Q: What is the target, and where is its site?

A: It is a cassava (Manihot esculenta) protein with a bifunctional inhibitor/plant lipid transfer protein/seed storage helical domain. The site spans a helical face, adjoining loops and a short strand.

Q: Here is the target: MKMMSLWGLGLALLVVTANQVHASVCPEVISALSPCHDFLVGSDQSPTSSCCVSAQNLNSGATDQPKRTHLCECFQQLIYILGIKVDKAKQLPTLCSIHNAVPVDPNVDCTK

And here is the starting binder, a nanobody: QVQLQESGGGLVQAGSSLRLACAATGSTDSIYLMGWYRQAPGKQRGMVAIIKSSGRLFYADSVKGRFTISRDNAKNTVYLQMNSLKPEDTATYYCHALLYKEYGGSSRYTVYWGQGTQVTVSS

Modelled complex:
Amino acid sequence: MKMMSLWGLGLALLVVTANQVHASVCPEVISALSPCHDFLVGSDQSPTSSCCVSAQNLNSGATDQPKRTHLCECFQQLIYILGIKVDKAKQLPTLCSIHNAVPVDPNVDCTK
Amino acid sequence: QVQLQESGGGLVQAGSSLRLACAATGSTDSIYLMGWYRQAPGKQRGMVAIIKSSGRLFYADSVKGRFTISRDNAKNTVYLQMNSLKPEDTATYYCHALLYKEYGGSSRYTVYWGQGTQVTVSS
């Protein structure tokens, strides 16, 4: 019954797949945006009040250019990772009345 | 740690159906969402469907009405039922999981990806 050991080796190779683990990408930004996630990936016409409060707090915490650049770069990564619809992300500052918002656009130069 | 195991990909003709499965094992009690992304050659990986721990479902516009995501909580497995397949659905499909944990006033999100399963739809 030597054929079982060869087949077992082949099955073991097929089952041994490494799942990718991405390093935590801006955990503070993901946490702050979690109330907004349903709006950002879905069909809702407007964000919730809790989303808007969180987005406002996140933006107001970016008090200098290094923090603004960091937040902008986080948004670019998170659009990809979280399945965020770009047009929804661009609308969020206006819908939440956030002034002087950090850019949310995959193609922007975050250094401004 | 969470491990994601995908199955169900293959080669089919346009108009056919396929069902993908992704089983999550390991520290699964913190899963905030699971879902499917896909990547065609030369394109960015994009969301196809996600299901949140709340039970809410979200779909990319291009698959809405044709694809259905579902979850078996007892098995920590999500399924993607793909009906009315088109050649433009050809891609590598990746299982995706986002975990959420709180640690005394702070929180942590961790992203996991499967290895991918190929779906090829011929005309």
């Amino acid at each position: 019954m030597k054929m079982m050991s060869l087949w077992g080796l082949g099955l073991a190779l097929l089952v041994v797949t490494a799942n990718q683990v991405h390093a935590s990408v801006c955990p503070e930004v993901i946490s702050a945006l979690s109330p907004c996630h349903d709006f950002l990936v879905g069909s809702d016409q407007s964000p919730t009040s809790s989303c808007c409060v969180s987005a406002q707090n996140l933006n107001s915490g970016a008090t200098d250019q290094p923090k603004r650049t960091h937040l902008c770069e986080c948004f670019q990564q998170l659009i990809y990772i979280l399945g965020i619809k770009v047009d929804k992300a661009k609308q969020l500052p206006t819908l939440c009345s956030i002034h002087n918002a950090v850019p949310v656009d995959p193609n922007v130069d975050c250094t401004k | 740690q969470v491990q994601l195991q995908e199955s169900g990909g293959g080669l089919v003709q346009a108009g056919s159906s396929l069902r993908l499965a992704c089983a999550a094992t390991g520290s699964t009690d913190s899963i905030y969402l699971m879902g499917w992304y896909r990547q065609a050659p030369g394109k960015q990986r994009g969301m196809v469907a996600i299901i949140k721990s709340s039970g809410r479902l979200f779909y990319a516009d291009s698959v809405k009405g044709r694809f259905t995501i579902s979850r078996d909580n007892a098995k920590n497995t999500v399924y993607l039922q793909m009906n009315s397949l088109k050649p433009e659905d050809t891609a590598t499909y990746y299982c995706h999981a986002l975990l959420y944990k709180e640690y005394g006033g702070s929180s942590r999100y961790t992203v996991y990806w499967g290895q991918g399963t190929q779906v090829t739809v011929s005309s």

How should I read the results?

A: All structures and binding effects here are computed predictions, not measurements. Numbering runs sequentially along each chain, not by an antibody scheme. Mutations are always in the binder, and each mutant is built on and compared with the current lead, the best design so far.

Q: True or false: relative to the starting design, L33->F in CDR1 would favor binding.

A: True, and the predicted gain is large. L33 only grazes target H37, whereas F33 rests against both H37 and L82. The larger ring probably fills space that leucine leaves open. This mutant becomes the current lead.

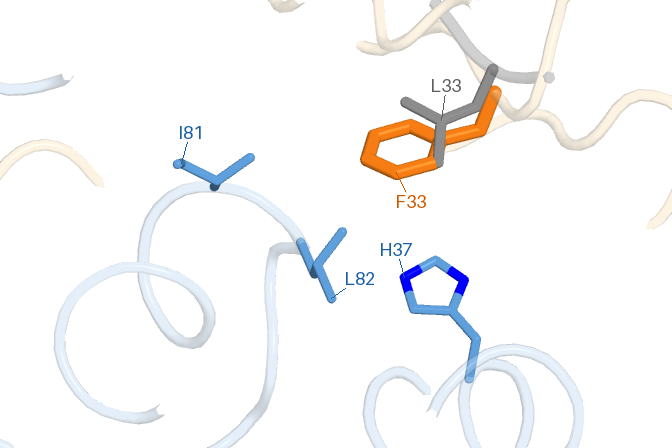
L33->F beside target H37, I81 and L82, with the old side chain gray, the new one orange and target residues blue. Dashes in these pictures mark polar contacts in a single prediction; a bond that most other predictions lack is treated as absent in the text.

Q: Does H96->T in CDR3 favor binding or disfavor it?

A: Neither, the predictions suggest. H96 hydrogen-bonds to the backbone of target I81, while threonine finds no lasting contact, and binder F33 loses its packing against target L82. The contacts do not explain why these losses are tolerated. The current lead keeps H96.

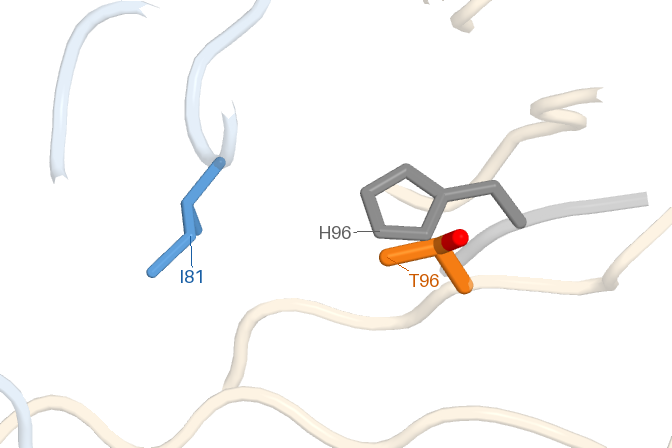
H96->T beside target I81.

Q: Can you tell me whether R56->K with Y59->L, both in CDR2, damages the interface?

A: Yes, binding is expected to suffer. Lysine keeps the salt bridge to target D38 but loses arginine's packing against it. Position 59 only brushes target K85 either way. The lost packing may be the cost, though neither mutation is tested alone. Both are dropped.

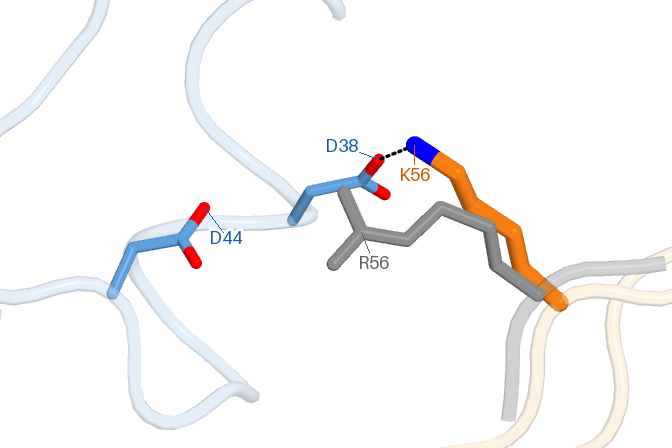
R56->K beside target D38 and D44.

Q: Where does the CDR2 mutant K52->L stand relative to the current lead?

A: Far behind in predicted binding. K52 lies against target H37, hydrogen-bonds to it and forms a salt bridge with target D38. Leucine can make neither polar interaction, which may be why the mutant has no reliable modelled placement. K52 stays.

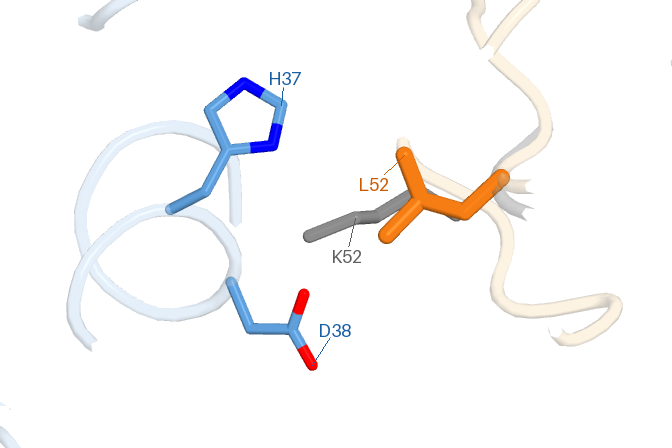
K52->L overlaid on the current lead's pose, with target H37 and D38.

Q: True or false: Y32->R in CDR1 would favor binding.

A: False; it is predicted to disfavor binding strongly. Y32 sits against target S34, and with arginine the binder cannot be placed with confidence. A flexible, charged chain is plausibly a poor substitute for a flat ring on this helix. The mutation is discarded.

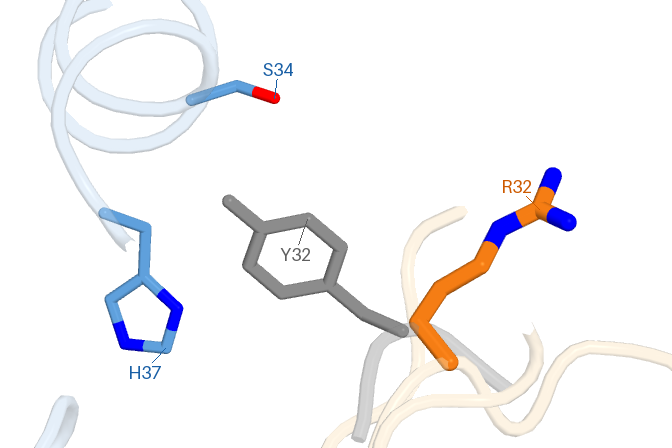
Y32->R overlaid on the current lead's pose, with target S34 and H37.

Q: Does Y109->H with V111->R, both in CDR3, favor binding or disfavor it?

A: It disfavors modelled binding heavily. Y109 covers target P27 and I30 and makes a backbone hydrogen bond to target S24, while V111 meets target I81. The mutant has no dependable pose. More polar side chains probably suit this hydrophobic patch badly, but the blame cannot be divided. Neither is kept.

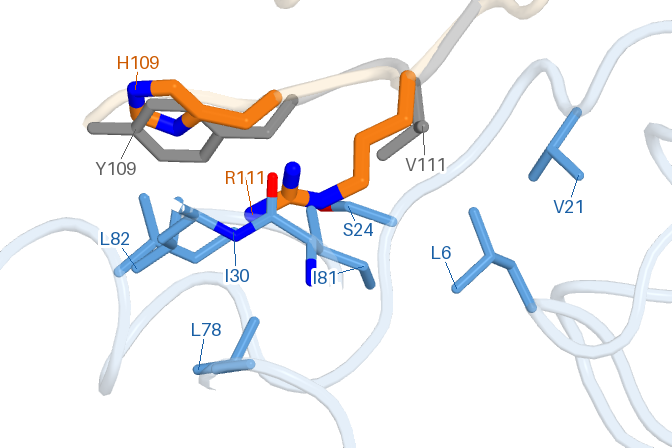
Y109->H and V111->R overlaid on the current lead's pose, with target residues including S24, I30 and I81.

Q: Would you say Y32->F damages the interface?

A: No, binding is predicted to benefit. Without its hydroxyl, the ring still meets target S34 and also reaches H37. Elsewhere, binder Y109 gains a hydrogen bond to target S34, and binder D61 loses its salt bridge to target K85. Together with the arginine result, this suggests the ring is what counts at position 32. The current lead now carries F32 and F33.

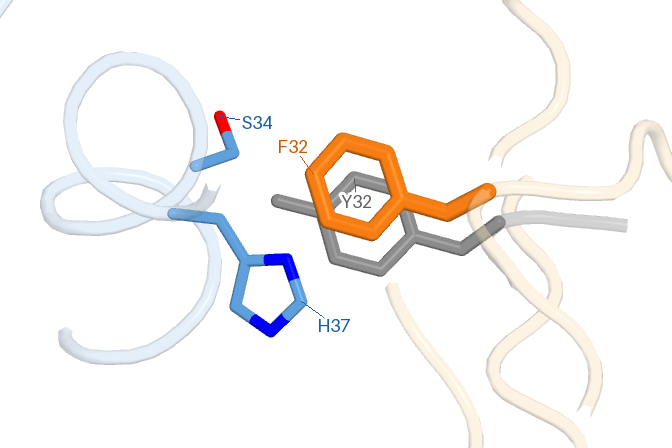
Y32->F beside target S34 and H37.

Q: Where does S107->N with Y109->S, in CDR3, stand against that lead?

A: Behind it, as computed. Position 107 skims target S31 either way. S109 keeps the backbone bond to target S24 but loses tyrosine's packing against I30 and S31 and its hydrogen bond to S34. Binder D61, K64 and Y100 pick up contacts with target K85, S43 and S31, respectively. The missing ring is the likelier cause, and both mutations are dropped.

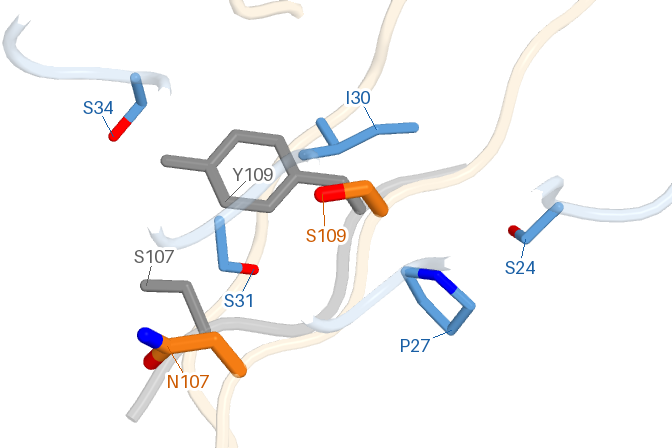
Y109->S and S107->N beside target S24, P27, I30, S31 and S34.

Q: True or false: T110->I in CDR3 would favor binding.

A: False; predicted binding weakens. T110 nestles against target H22, whereas isoleucine only grazes H22 and A23, and binder Y109 loses its bond to target S34. Binder D61 and K64 gain their links to target K85 and S43, apparently without compensating. The bulkier side chain may fit poorly beside the target strand, so T110 stays.

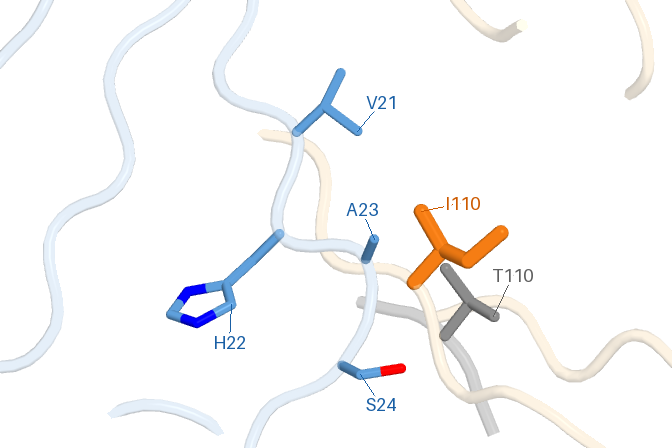
T110->I beside target V21, H22, A23 and S24.

Q: Does S107->N with Y112->R, in CDR3, favor binding or disfavor it?

A: Disfavors it, by prediction. N107 makes only glancing contact with target P27 and S31, and position 112 moves its packing from target H22 to Q20. Binder Y109 gains contact with target P27 but loses its bond to S34, while the binder's D61 and K64 links form. These mixed changes point to no clear cause. The current lead stands.

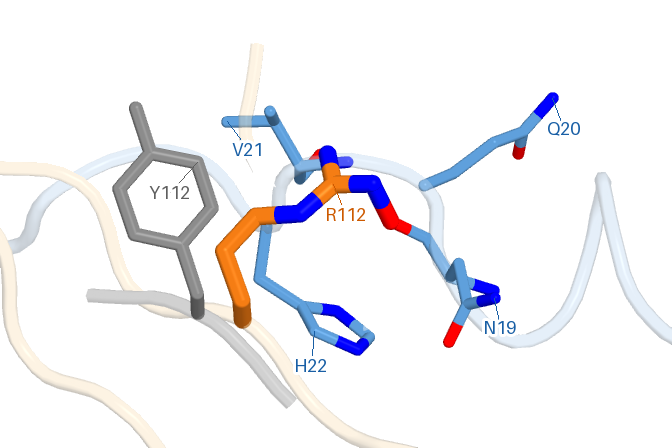
Y112->R beside target N19, Q20, V21 and H22.

Q: Can you tell me whether Y109->V alone damages the interface?

A: Yes, modelled binding suffers. Valine retains contact with target I30 but loses those with S24, S31 and S34. The binder shifts, bringing its Y100 onto target I30 and forming its D61 and K64 links. Hydrophobicity alone seems insufficient here without a ring's reach. Valine is not adopted.

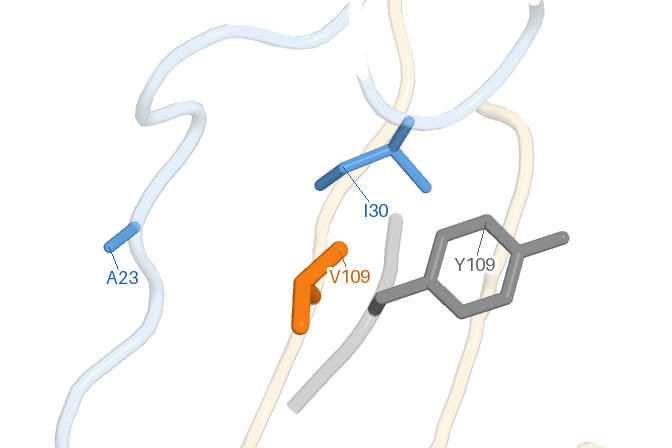
Y109->V with target A23 and I30, the old binder overlaid on the new pose.

Q: Where does V111->P with Y112->D stand relative to the current lead?

A: Behind it in predicted binding. Proline still contacts target I81, but aspartate has no steady partner where Y112 lies against target H22. Proline also lacks the backbone NH used in pairing with a strand, so either mutation could contribute. Neither carries forward.

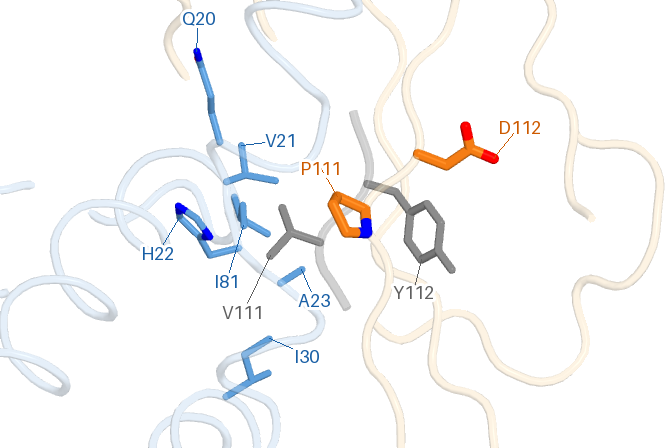
V111->P and Y112->D beside target residues including V21, H22 and I81.

Q: True or false: F33->W would favor binding.

A: False; a large loss is predicted. F33 fits against target H37 and L82, while the tryptophan mutant yields no trustworthy pose. Leucine seems too small for this spot and tryptophan too bulky, so phenylalanine remains.

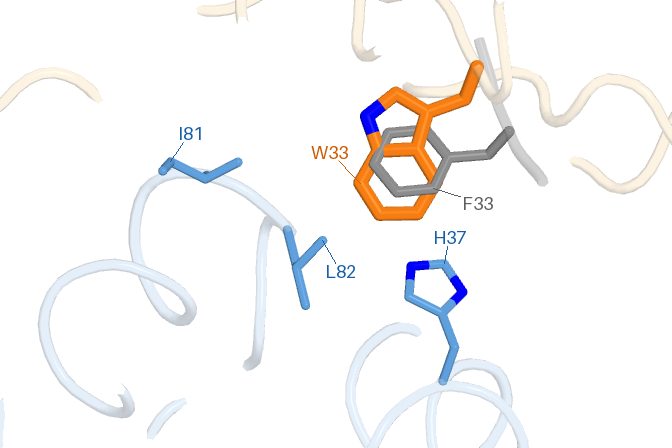
F33->W beside target H37, I81 and L82.

Q: Does S107->Y with Y109->W favor binding or disfavor it?

A: Favors it, the predictions say. W109 keeps the backbone bond to target S24, spreads across P27, I30, S31 and S34, and hydrogen-bonds to S31 instead of S34. Y107 merely brushes target P27 and S31. Binder W113 gains a backbone bond with target Q20, and the binder's D61 and K64 links return. Tryptophan's broad face on the helix is the plausible driver, although it is not tested alone. Both mutations join the current lead.

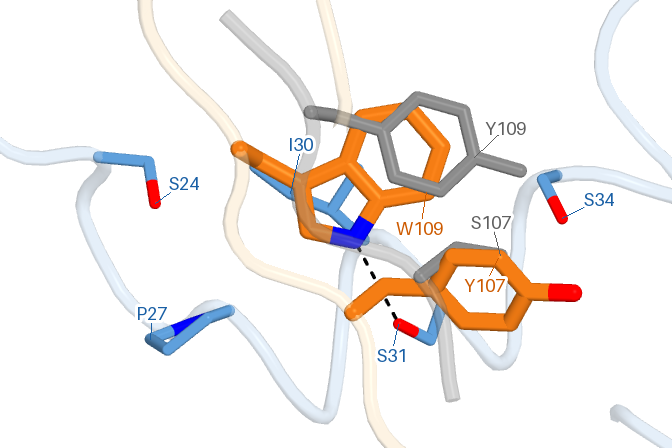
Y109->W and S107->Y beside target S24, P27, I30, S31 and S34.

Q: Would you say F58->I in CDR2 damages the interface?

A: Yes, binding is expected to suffer badly. F58 spans target D38, V41 and G42, but isoleucine reaches only V41. Binder framework residues M47, D61 and K64 also lose their contacts with target G83, K85 and S43. The ring probably seats this whole side of the binder, and it stays.

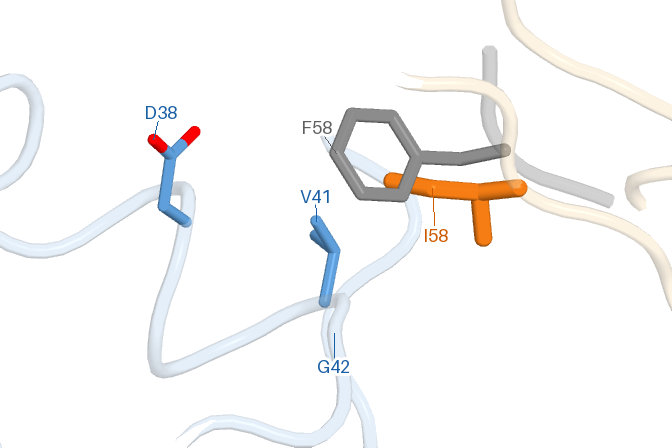
F58->I beside target D38, V41 and G42.

Q: Where does F58->H with T110->I stand against the current lead?

A: Behind it in computed binding. Histidine preserves the ring's packing and adds a hydrogen bond to target D38, and binder Y59 gains a backbone bond to target K85. However, I110 loses threonine's light touch on target V21 and H22, and binder V111 comes off target I81. Since T110->I is unfavorable alone in an earlier lead, histidine need not be at fault. Neither is kept.

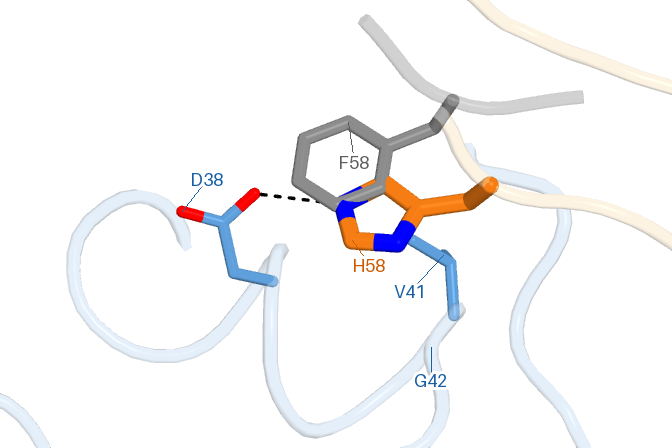
F58->H beside target D38, V41 and G42.

Q: True or false: Y112->Q would favor binding.

A: False; predicted binding is about unchanged. In this lead Y112 rests on target V21, whereas glutamine just grazes Q20. Binder L4, K64 and W113 lose hydrogen bonds to target N19, S43 and Q20. The contacts leave the level outcome unexplained, and the current lead stands.

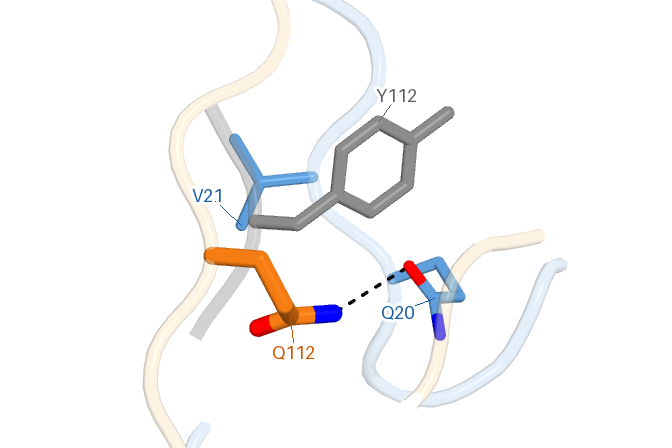
Y112->Q beside target Q20 and V21.

Q: Which design is best overall?

A: The one carrying Y32->F, L33->F, S107->Y and Y109->W. It is predicted to bind far better than the start, with a confidently modelled interface.

Its sequence is: QVQLQESGGGLVQAGSSLRLACAATGSTDSIFFMGWYRQAPGKQRGMVAIIKSSGRLFYADSVKGRFTISRDNAKNTVYLQMNSLKPEDTATYYCHALLYKEYGGSYRWTVYWGQGTQVTVSS

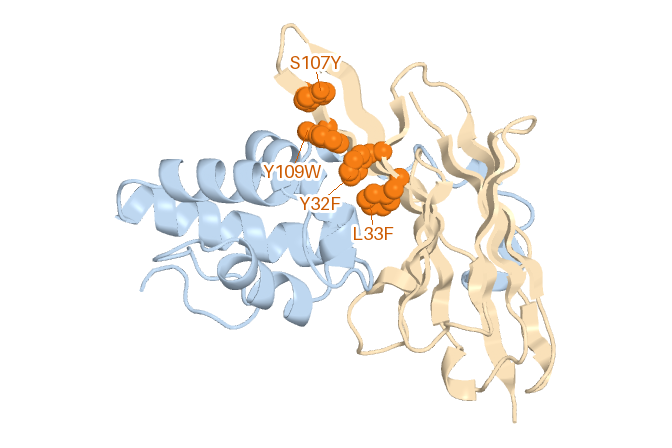
The whole final complex, with the target pale blue, the binder pale orange and side chains that differ from the start as orange spheres.

Q: What does this target want from a binder?

A: The predictions favor well-sized aromatic rings along its helical face. That means phenylalanine at binder positions 32 and 33 around target S34, H37 and L82, and a ring at 58 over target D38, V41 and G42. Position 109 suits a large aromatic across target P27 to S34, with tryptophan, accompanied by Y107, faring best.

They also favor keeping binder K52 and R56 as positive partners for target D38, T110 beside the target strand, and hydrophobic V111 against target I81. The backbones of binder V111 and W113 pair with that strand at H22 and Q20. Binder positions 96 and 112 each tolerate a neutral polar replacement, without gain.

The changes to avoid, by these predictions, are removing the charge at binder position 52, replacing the rings at 32, 58 or 109 with non-aromatic side chains, putting isoleucine at 110, and enlarging 33 to tryptophan.